Researcher: How does a small helical binder hold a surface where charged side chains, aromatic rings and exposed backbone sit side by side? Burying a polar group costs it its water, so shape and hydrogen bonding have to work together. That is the problem at this site on the viral anti-CBASS protein Acb1.

The target sequence is: MKINLDPIVTEPKGYVSVDLAFHQCERIRDILIEQGVTPIDDGKFHSTIAYDKDLGHVTLEQEIDPTTVYEGEVVAIELMGPIKDGKQSALAFVMRSDQLKEEHQRWLAAGYDHGWDDYVAHMSVAYDIDVEEGERMKDILKPFIGETFYFDNLSAAPVK

The starting minibinder is: MSERVKELIDEFYRLSREFARLMTKSSSYDNMSEEAREVAQRMADVYNELVDLGAKELIIGSDRVLLRELLKKIGGKRTLREEQ

Here is the predicted structure of the unmutated complex.
């Protein structure tokens, strides 16, 4: 290797995501607030495409077109992650999407390694929710099943 | 940015929030109220004026695609203009 990338100036961008359409964020946010549930990120929701906290010498030459629109069909609402003190780590939409899966695979081919065997497209909307409240919210959000979510603004950022 | 463009962007997202509020009651794009359909058509008018003013890139692309698909479902004659 002759010319080193300048890693001191640029941190590896191990967190790749897409953002949900504003209108759909507002719908979900309004429902959560009406039910007394705090939406994550003030109701600016996203879906993770790729995550690699140990990203080393991955080139940042991966093409990013922030205007590409990805579709995800909602197939379930799930409570995810460990339970601590009666609270579930996350309430999330689970989606089926060839487009999101293909984008995920593009980043894996670029050297991202998240350690998972299978990619499951999902979008968290609340953190640390009481399990009983979370089960109630699954019922309230059930009408979204079968709806198409639209994402854009593909971006890569450092892992915190 | 012109004052007209700023007004149209603000109006688009005001309509988008109103549409979201109306859709909370409906729970399905296939069963939109007449009021929700009217708001979606007004959003298309605002977006098309932004296109005519060369400012369409100030609207989030996923919201544009969503609006285009919604207009197909309601069967109205309004469509979104092609990118210029």
């Amino acid at each position: 290797m002759k010319i080193n990338l300048d890693p001191i100036v640029t941190e590896p961008k191990g967190y790749v995501s897409v953002d949900l359409a504003f209108h759909q964020c507002e719908r979900i946010r309004d429902i959560l607030i009406e039910q007394g549930v705090t939406p994550i990120d003030d109701g600016k929701f996203h879906s993770t495409i790729a995550y690699d906290k140990d990203l080393g010498h991955v080139t940042l030459e991966q093409e990013i077109d922030p205007t590409t629109v990805y579709e995800g069909e909602v197939v379930a609402i799930e409570l995810m992650g460990p339970i601590k003190d009666g609270k579930q780590s996350a309430l999330a939409f689970v989606m089926r999407s060839d487009q999101l899966k293909e984008e995920h695979q593009r980043w894996l081919a670029a050297g991202y390694d998240h350690g998972w065997d299978d990619y499951v497209a999902h979008m968290s909307v609340a953190y640390d929710i009481d399990v009983e409240e979370g089960e109630r919210m699954k019922d309230i959000l059930k009408p979204f099943i079968g709806e198409t979510f639209y994402f854009d603004n593909l971006s890569a950022a450092p892992v915190k | 940015m012109s004052e007209r463009v700023k007004e149209l962007i603000d109006e688009f997202y005001r309509l988008s929030r109103e549409f979201a509020r109306l859709m909370t009651k409906s729970s399905s794009y296939d069963n939109m109220s007449e009021e929700a359909r009217e708001v979606a058509q007004r959003m298309a008018d605002v977006y098309n004026e932004l296109v005519d003013l060369g400012a369409k890139e100030l609207i989030i692309g996923s919201d544009r695609v969503l609006l285009r698909e919604l207009l197909k479902k309601i069967g109205g004659k309004r469509t979104l203009r092609e990118e210029q």

Modeller: The binder's first helix lies along target F22, E26, R27, D30 and I31, and the following loop reaches target P143 and E147. Its third helix meets a patch that includes target A21, V69, Y150 and D152. Every structure and every effect on binding here is computed rather than measured.

Researcher: Would S62Y be considered an affinity-maturing change?

Modeller: No, it is predicted to erode affinity. Binder S62, in the third helix, nestles against target A21, Y150, F151 and D152, hydrogen bonding to D152 through both backbone and side chain. With tyrosine, no reliable binding arrangement emerges, which suggests the ring is too large for that space.

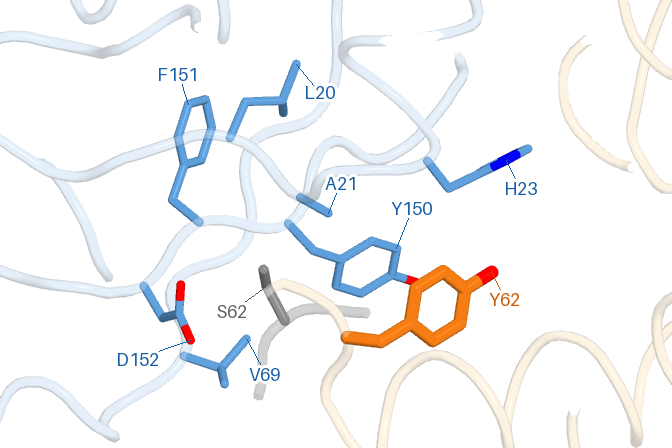
S62Y overlaid on the parent pose near target A21, Y150 and D152, with the old side chain gray, the new one orange and target residues blue. These views use one predicted model apiece and draw its polar contacts as dashes; the description keeps to bonds found in a majority of the models.

Researcher: Does A20R weaken the interaction between the binder and the target?

Modeller: Yes, it greatly weakens the predicted interaction. Binder A20, in the first helix, rests against target E26 and R27. The arginine design cannot be placed with confidence. A long, positive side chain plausibly crowds this spot and repels target R27, despite the acidic residues nearby.

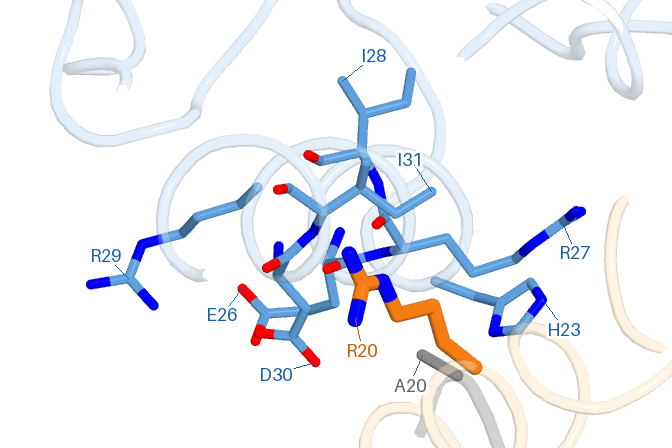
A20R overlaid on the parent pose, beside target E26, R27 and D30.

Researcher: Is G61S a gain-of-affinity replacement?

Modeller: Yes, predicted affinity improves greatly. Binder G61, in the third helix, offers only a backbone hydrogen bond to target D152. Serine keeps it, packs against target T67 and D152, and hydrogen bonds to the T67 backbone, probably anchoring this end of the helix. This design becomes the parent sequence, the baseline for further replacements.

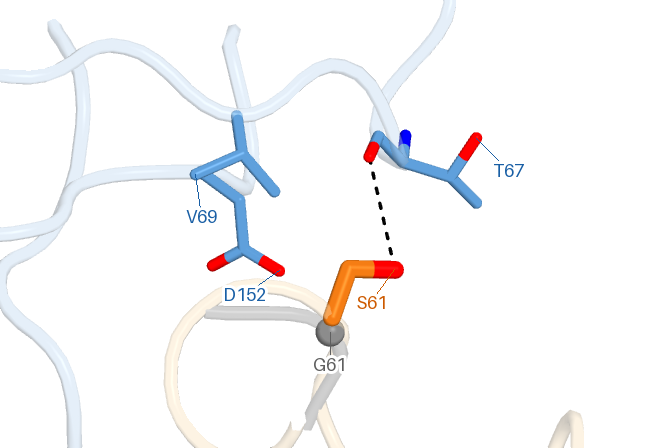
G61S with target T67, V69 and D152.

Researcher: Does S62N do anything to binding at all?

Modeller: Yes, it sharply weakens predicted binding. Serine's close fit against target A21, Y150, F151 and D152 gives way to an uncertain placement of the binder. Asparagine can also form hydrogen bonds, so I infer that polarity is not enough here and that even modest extra bulk is costly.

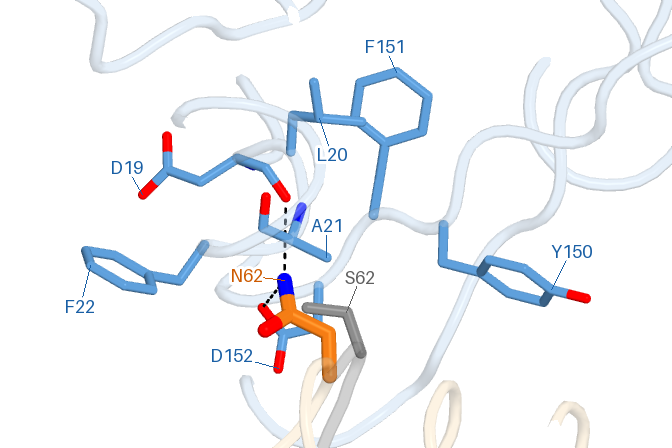
S62N among target A21, Y150, F151 and D152.

Researcher: What does Y13V/S16H/A20H/S62H do to binding?

Modeller: It is expected to weaken binding severely. In the parent sequence, binder Y13 and S16 lie against target F22, while binder A20 and S62 meet the target's helix and strand respectively. No dependable complex emerges afterwards. Histidines in place of small residues may crowd the interface, but no single replacement can be blamed.

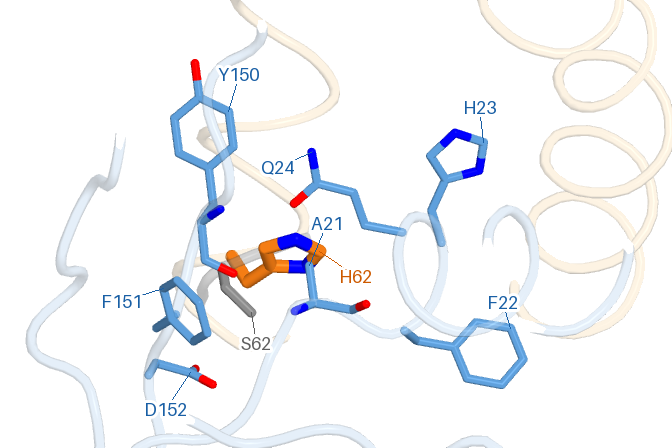
S62H overlaid on the parent pose, near target A21, Y150 and D152.

Researcher: Would S61T count as affinity maturation?

Modeller: No, it erodes predicted affinity. Binder S61 hydrogen bonds to the target's T67 backbone and, through its own backbone, to target D152. Threonine loses those bonds and leans on target V69 instead. It still has a hydroxyl, but its extra methyl probably disturbs the geometry that serine allows.

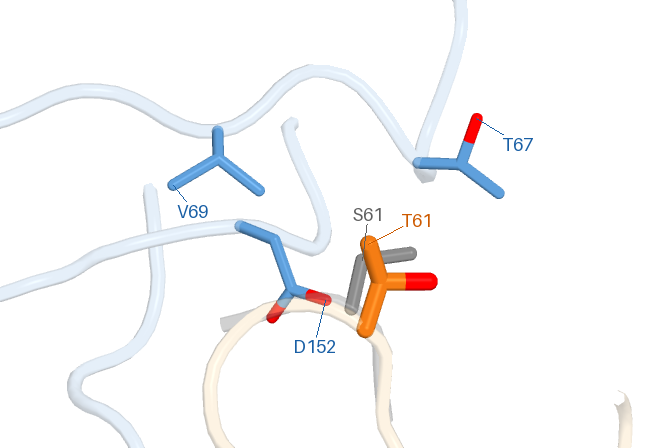
S61T beside target T67, V69 and D152.

Researcher: Does A20S loosen the binder's hold on the target?

Modeller: Yes, the modelled interaction is much weaker. Where alanine simply packs against target E26 and R27, serine hydrogen bonds to their backbone and to D30. Binder S27 also gains a backbone bond to target R27. However, binder R17 loses its salt bridge to target E26, and binder S61 its bond to target T67. The new bonds seem to come at the expense of the wider fit.

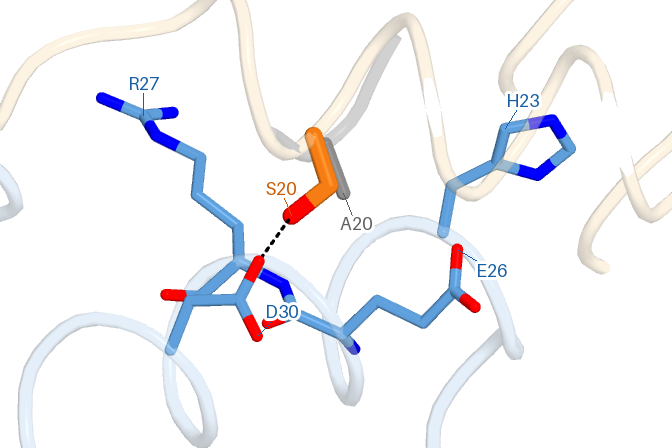
A20S with target E26, R27 and D30.

Researcher: Does Y13W/R21E/L66R/E69D bring a gain in affinity?

Modeller: No, predicted affinity falls steeply, and the binder has no trustworthy placement. Beforehand, binder Y13 contacts target F22, binder R21 grazes target D30, and binder L66 and E69 both meet target Y150. Putting an acid near D30 or a charge in leucine's place could hurt, though these effects cannot be separated.

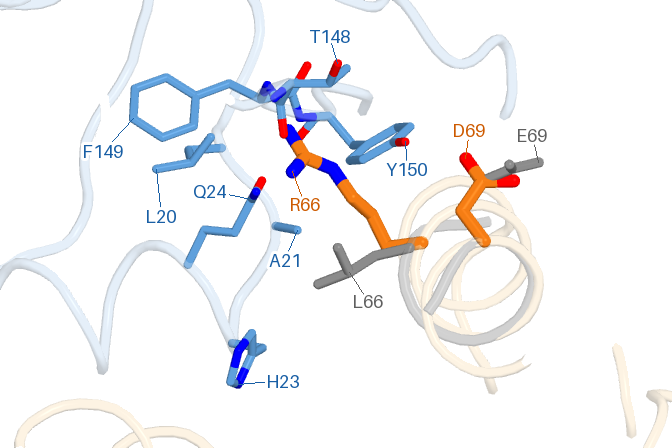
L66R/E69D overlaid on the parent pose, near target H23, Q24 and Y150.

Researcher: Does R17Y/F19H/S28R/S62Y affect binding at all?

Modeller: Yes, computed binding is far weaker, with no convincing complex. The design removes the arginine that forms salt bridges with target E26 and D30, alters the ring against target H23, and adds positive charge near target R27. It also includes S62Y, already unfavorable alone, although that need not explain the whole loss.

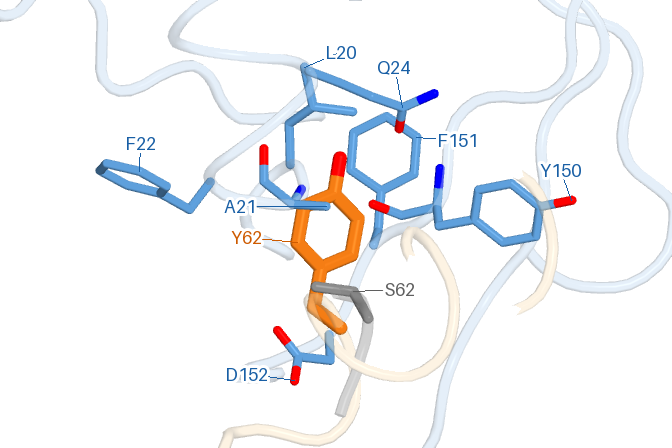
S62Y from this combination overlaid on the parent pose, near target A21, F151 and D152.

Researcher: What does I60A do to binding?

Modeller: It strengthens predicted binding and joins the parent sequence. This loop position, just before the binder's third helix, only brushes target D152 with either side chain. Elsewhere, binder M23 loses its packing against target R27. The contacts do not explain the gain.

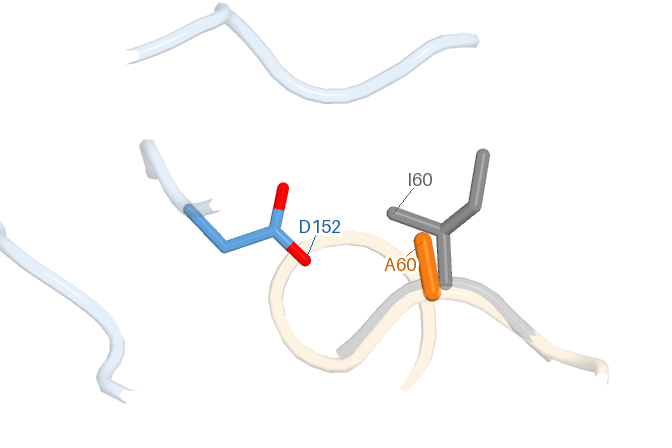
I60A beside target D152.

Researcher: Would Y29F/S61T/S62L/E69R mature affinity?

Modeller: No, it is predicted to erode affinity heavily, leaving the binder's position unresolved. Phenylalanine lacks the hydroxyl that lets binder Y29 bond to target H23 and R27. Binder positions 61 and 62 both grow beside target D152, and E69R reverses a charge beside target Y150. Crowding would fit the earlier designs, but the blame may be shared.

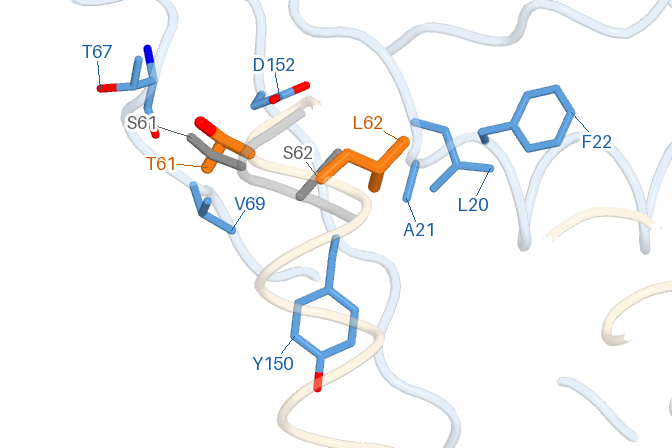
S61T/S62L overlaid on the parent pose, near target A21, T67, Y150 and D152.

Researcher: Does S27D/A60S/S61E/V65I weaken the interaction?

Modeller: Yes, by a large margin in the prediction. Binder loop positions 27 and 60 remain peripheral, and I65 meets target V69 and Y150 as valine does. Binder E61 packs against target T67 and V69 but lacks serine's bond to the T67 backbone. Its size and charge are plausible culprits, though not isolated here.

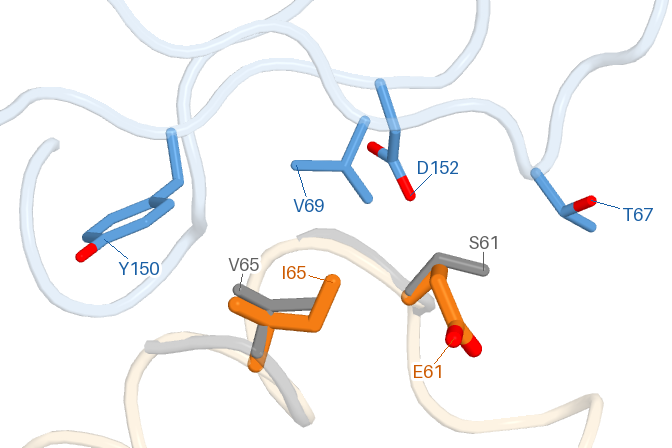
S61E/V65I with target T67, V69, Y150 and D152.

Researcher: Is T24N a gain-of-affinity replacement?

Modeller: Yes, predicted affinity improves. Binder T24, in the first helix, only skims target R27, D30 and I31 in the parent sequence. Asparagine packs against R27 and I31 and hydrogen bonds to both the backbone and side chain of R27, while binder M23 regains its contact there. The amide apparently reaches partners that threonine cannot, and it is carried forward.

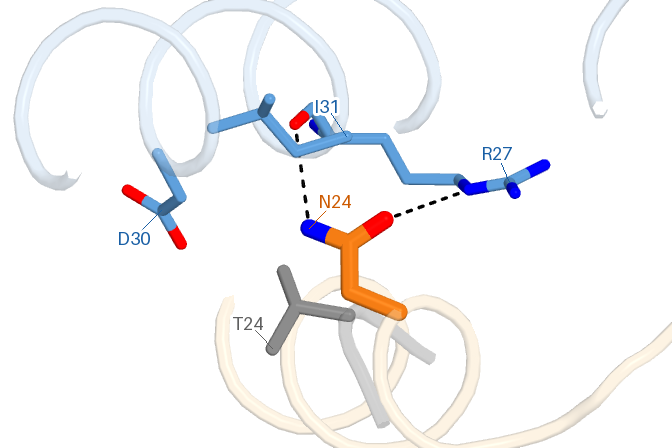
T24N beside target R27, D30 and I31.

Researcher: Does M23Q do anything to binding at all?

Modeller: Not really, it is predicted to be neutral. Methionine in the first helix rests against target R27, whereas glutamine hardly reaches it. Binder S16 gains a backbone hydrogen bond to target H23, which may compensate. The parent sequence keeps methionine.

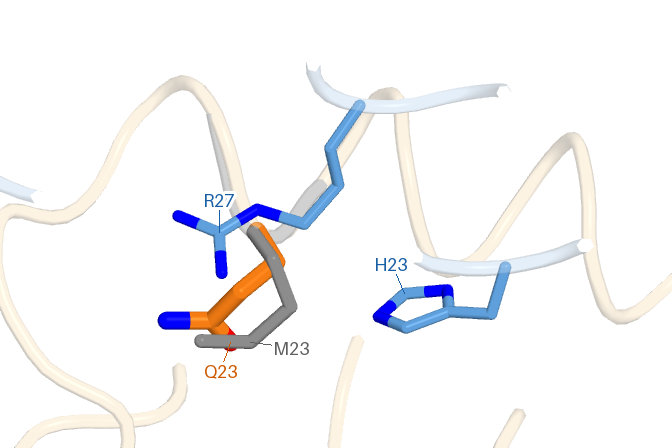
M23Q with target H23 and R27.

Researcher: What does S26E/S61A/S62A/E82D do to binding?

Modeller: It strengthens modelled binding, and the whole set enters the parent sequence. Binder positions 26 and 82 have no persistent target contact before or after. The alanines give up the serines' side-chain bonds to target T67 and D152, yet keep their backbone bonds to D152 and most of the packing. Binder E69 gains contact with target Y150, while binder D63 loses contacts around target A21, F22 and H23. The hydroxyls appear dispensable in this combination, but the source of the gain is unclear.

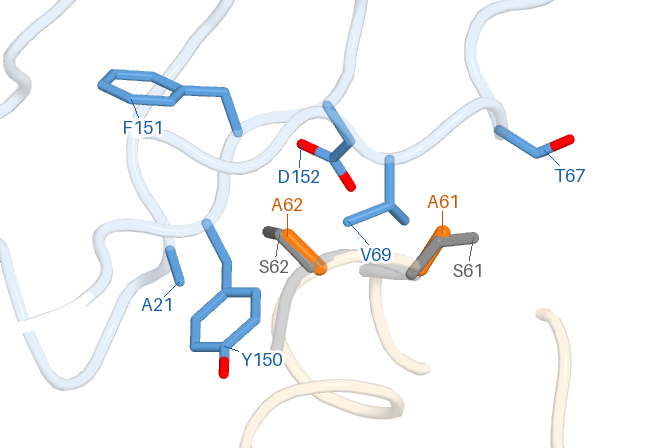
S61A/S62A among target A21, T67, Y150, F151 and D152.

Researcher: Would F19H be considered an affinity-maturing change?

Modeller: No, predicted affinity stays flat. Either ring, projecting from the first helix, lies against target H23, and histidine adds a hydrogen bond to it. Among other shifts, binder Y29 loses its own bond to H23, so this looks like an exchange of partners. The parent sequence retains phenylalanine.

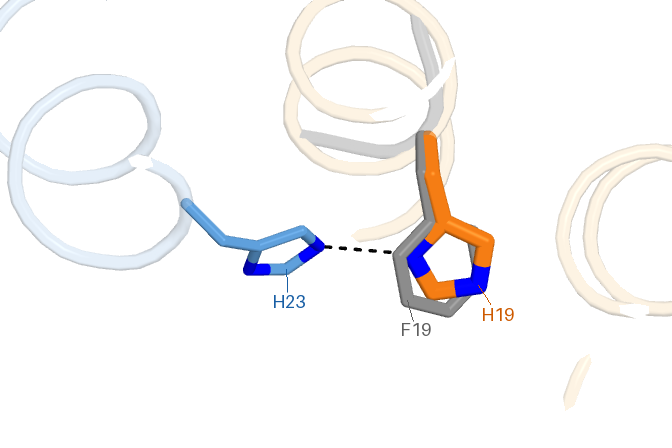
F19H beside target H23.

Researcher: Does Y13V/R17V/Y29D/V65D weaken the interaction with the target?

Modeller: Yes, the predicted interaction is far weaker, and no credible arrangement emerges. The design removes the ring against target F22, the salt bridge to target E26 and the tyrosine bonded to target H23 and R27. It also puts an acid where valine meets target V69 and Y150. Any of these could contribute.

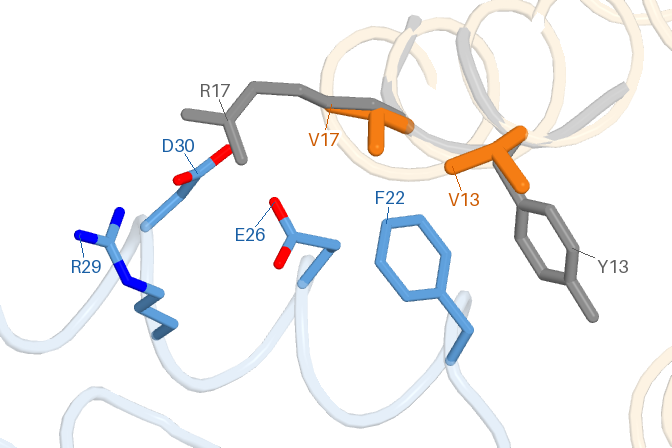
Y13V/R17V overlaid on the parent pose, near target F22, E26, R29 and D30.

Researcher: Is L66N a gain-of-affinity replacement?

Modeller: No, it greatly reduces predicted affinity. Binder L66, in the third helix, packs against target H23, Q24 and Y150. Asparagine loses the H23 contact, and binder Y29 loses its hydrogen bonds to target H23 and R27, although binder S16 gains a backbone bond to H23. Leucine's nonpolar bulk may support the neighboring polar network.

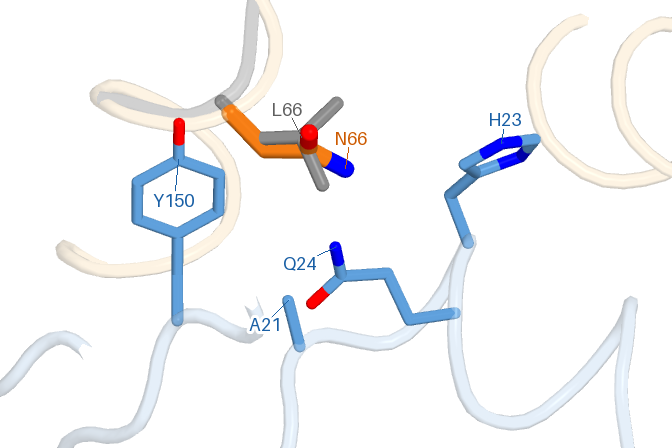
L66N with target H23, Q24 and Y150.

Researcher: Which design comes out best overall?

Modeller: The one carrying T24N/S26E/I60A/G61A/S62A/E82D relative to the start. It is predicted to bind far better than the starting minibinder, with a confidently modelled interface.

Its sequence is: MSERVKELIDEFYRLSREFARLMNKESSYDNMSEEAREVAQRMADVYNELVDLGAKELIAAADRVLLRELLKKIGGKRTLRDEQ

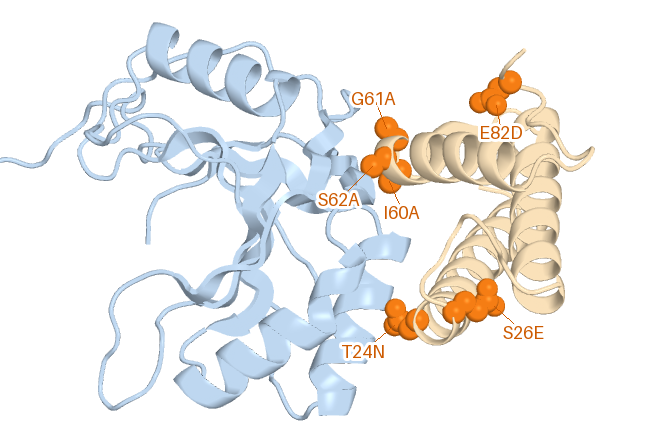
The final complex, with the target pale blue, the binder pale orange and side chains that differ from the start as orange spheres.

Researcher: So what does this target want from a binder?

Modeller: The predictions favor small residues at binder positions 61 and 62, whose backbone bonds to target D152. Serine beats glycine and threonine at 61, and the best design has alanine at both positions. Nonpolar V65 and L66 on the binder cover target Y150, and alanine is preferred to isoleucine at binder position 60, for reasons that remain unclear.

Along the first helix, they favor alanine at position 20 and asparagine at 24, where the amide bonds to target R27. The best design also keeps binder Y13 against target F22, binder R17 paired with target E26, and binder Y29 bonded to target H23 and R27, though none of these is varied alone. Binder positions 19 and 23 accept histidine and glutamine respectively, without benefit.

The predictions argue against extra bulk at binder positions 61 and 62, arginine or even serine at 20, and asparagine in place of leucine at 66. An added hydrogen bond seems to help only when the surrounding contacts survive it.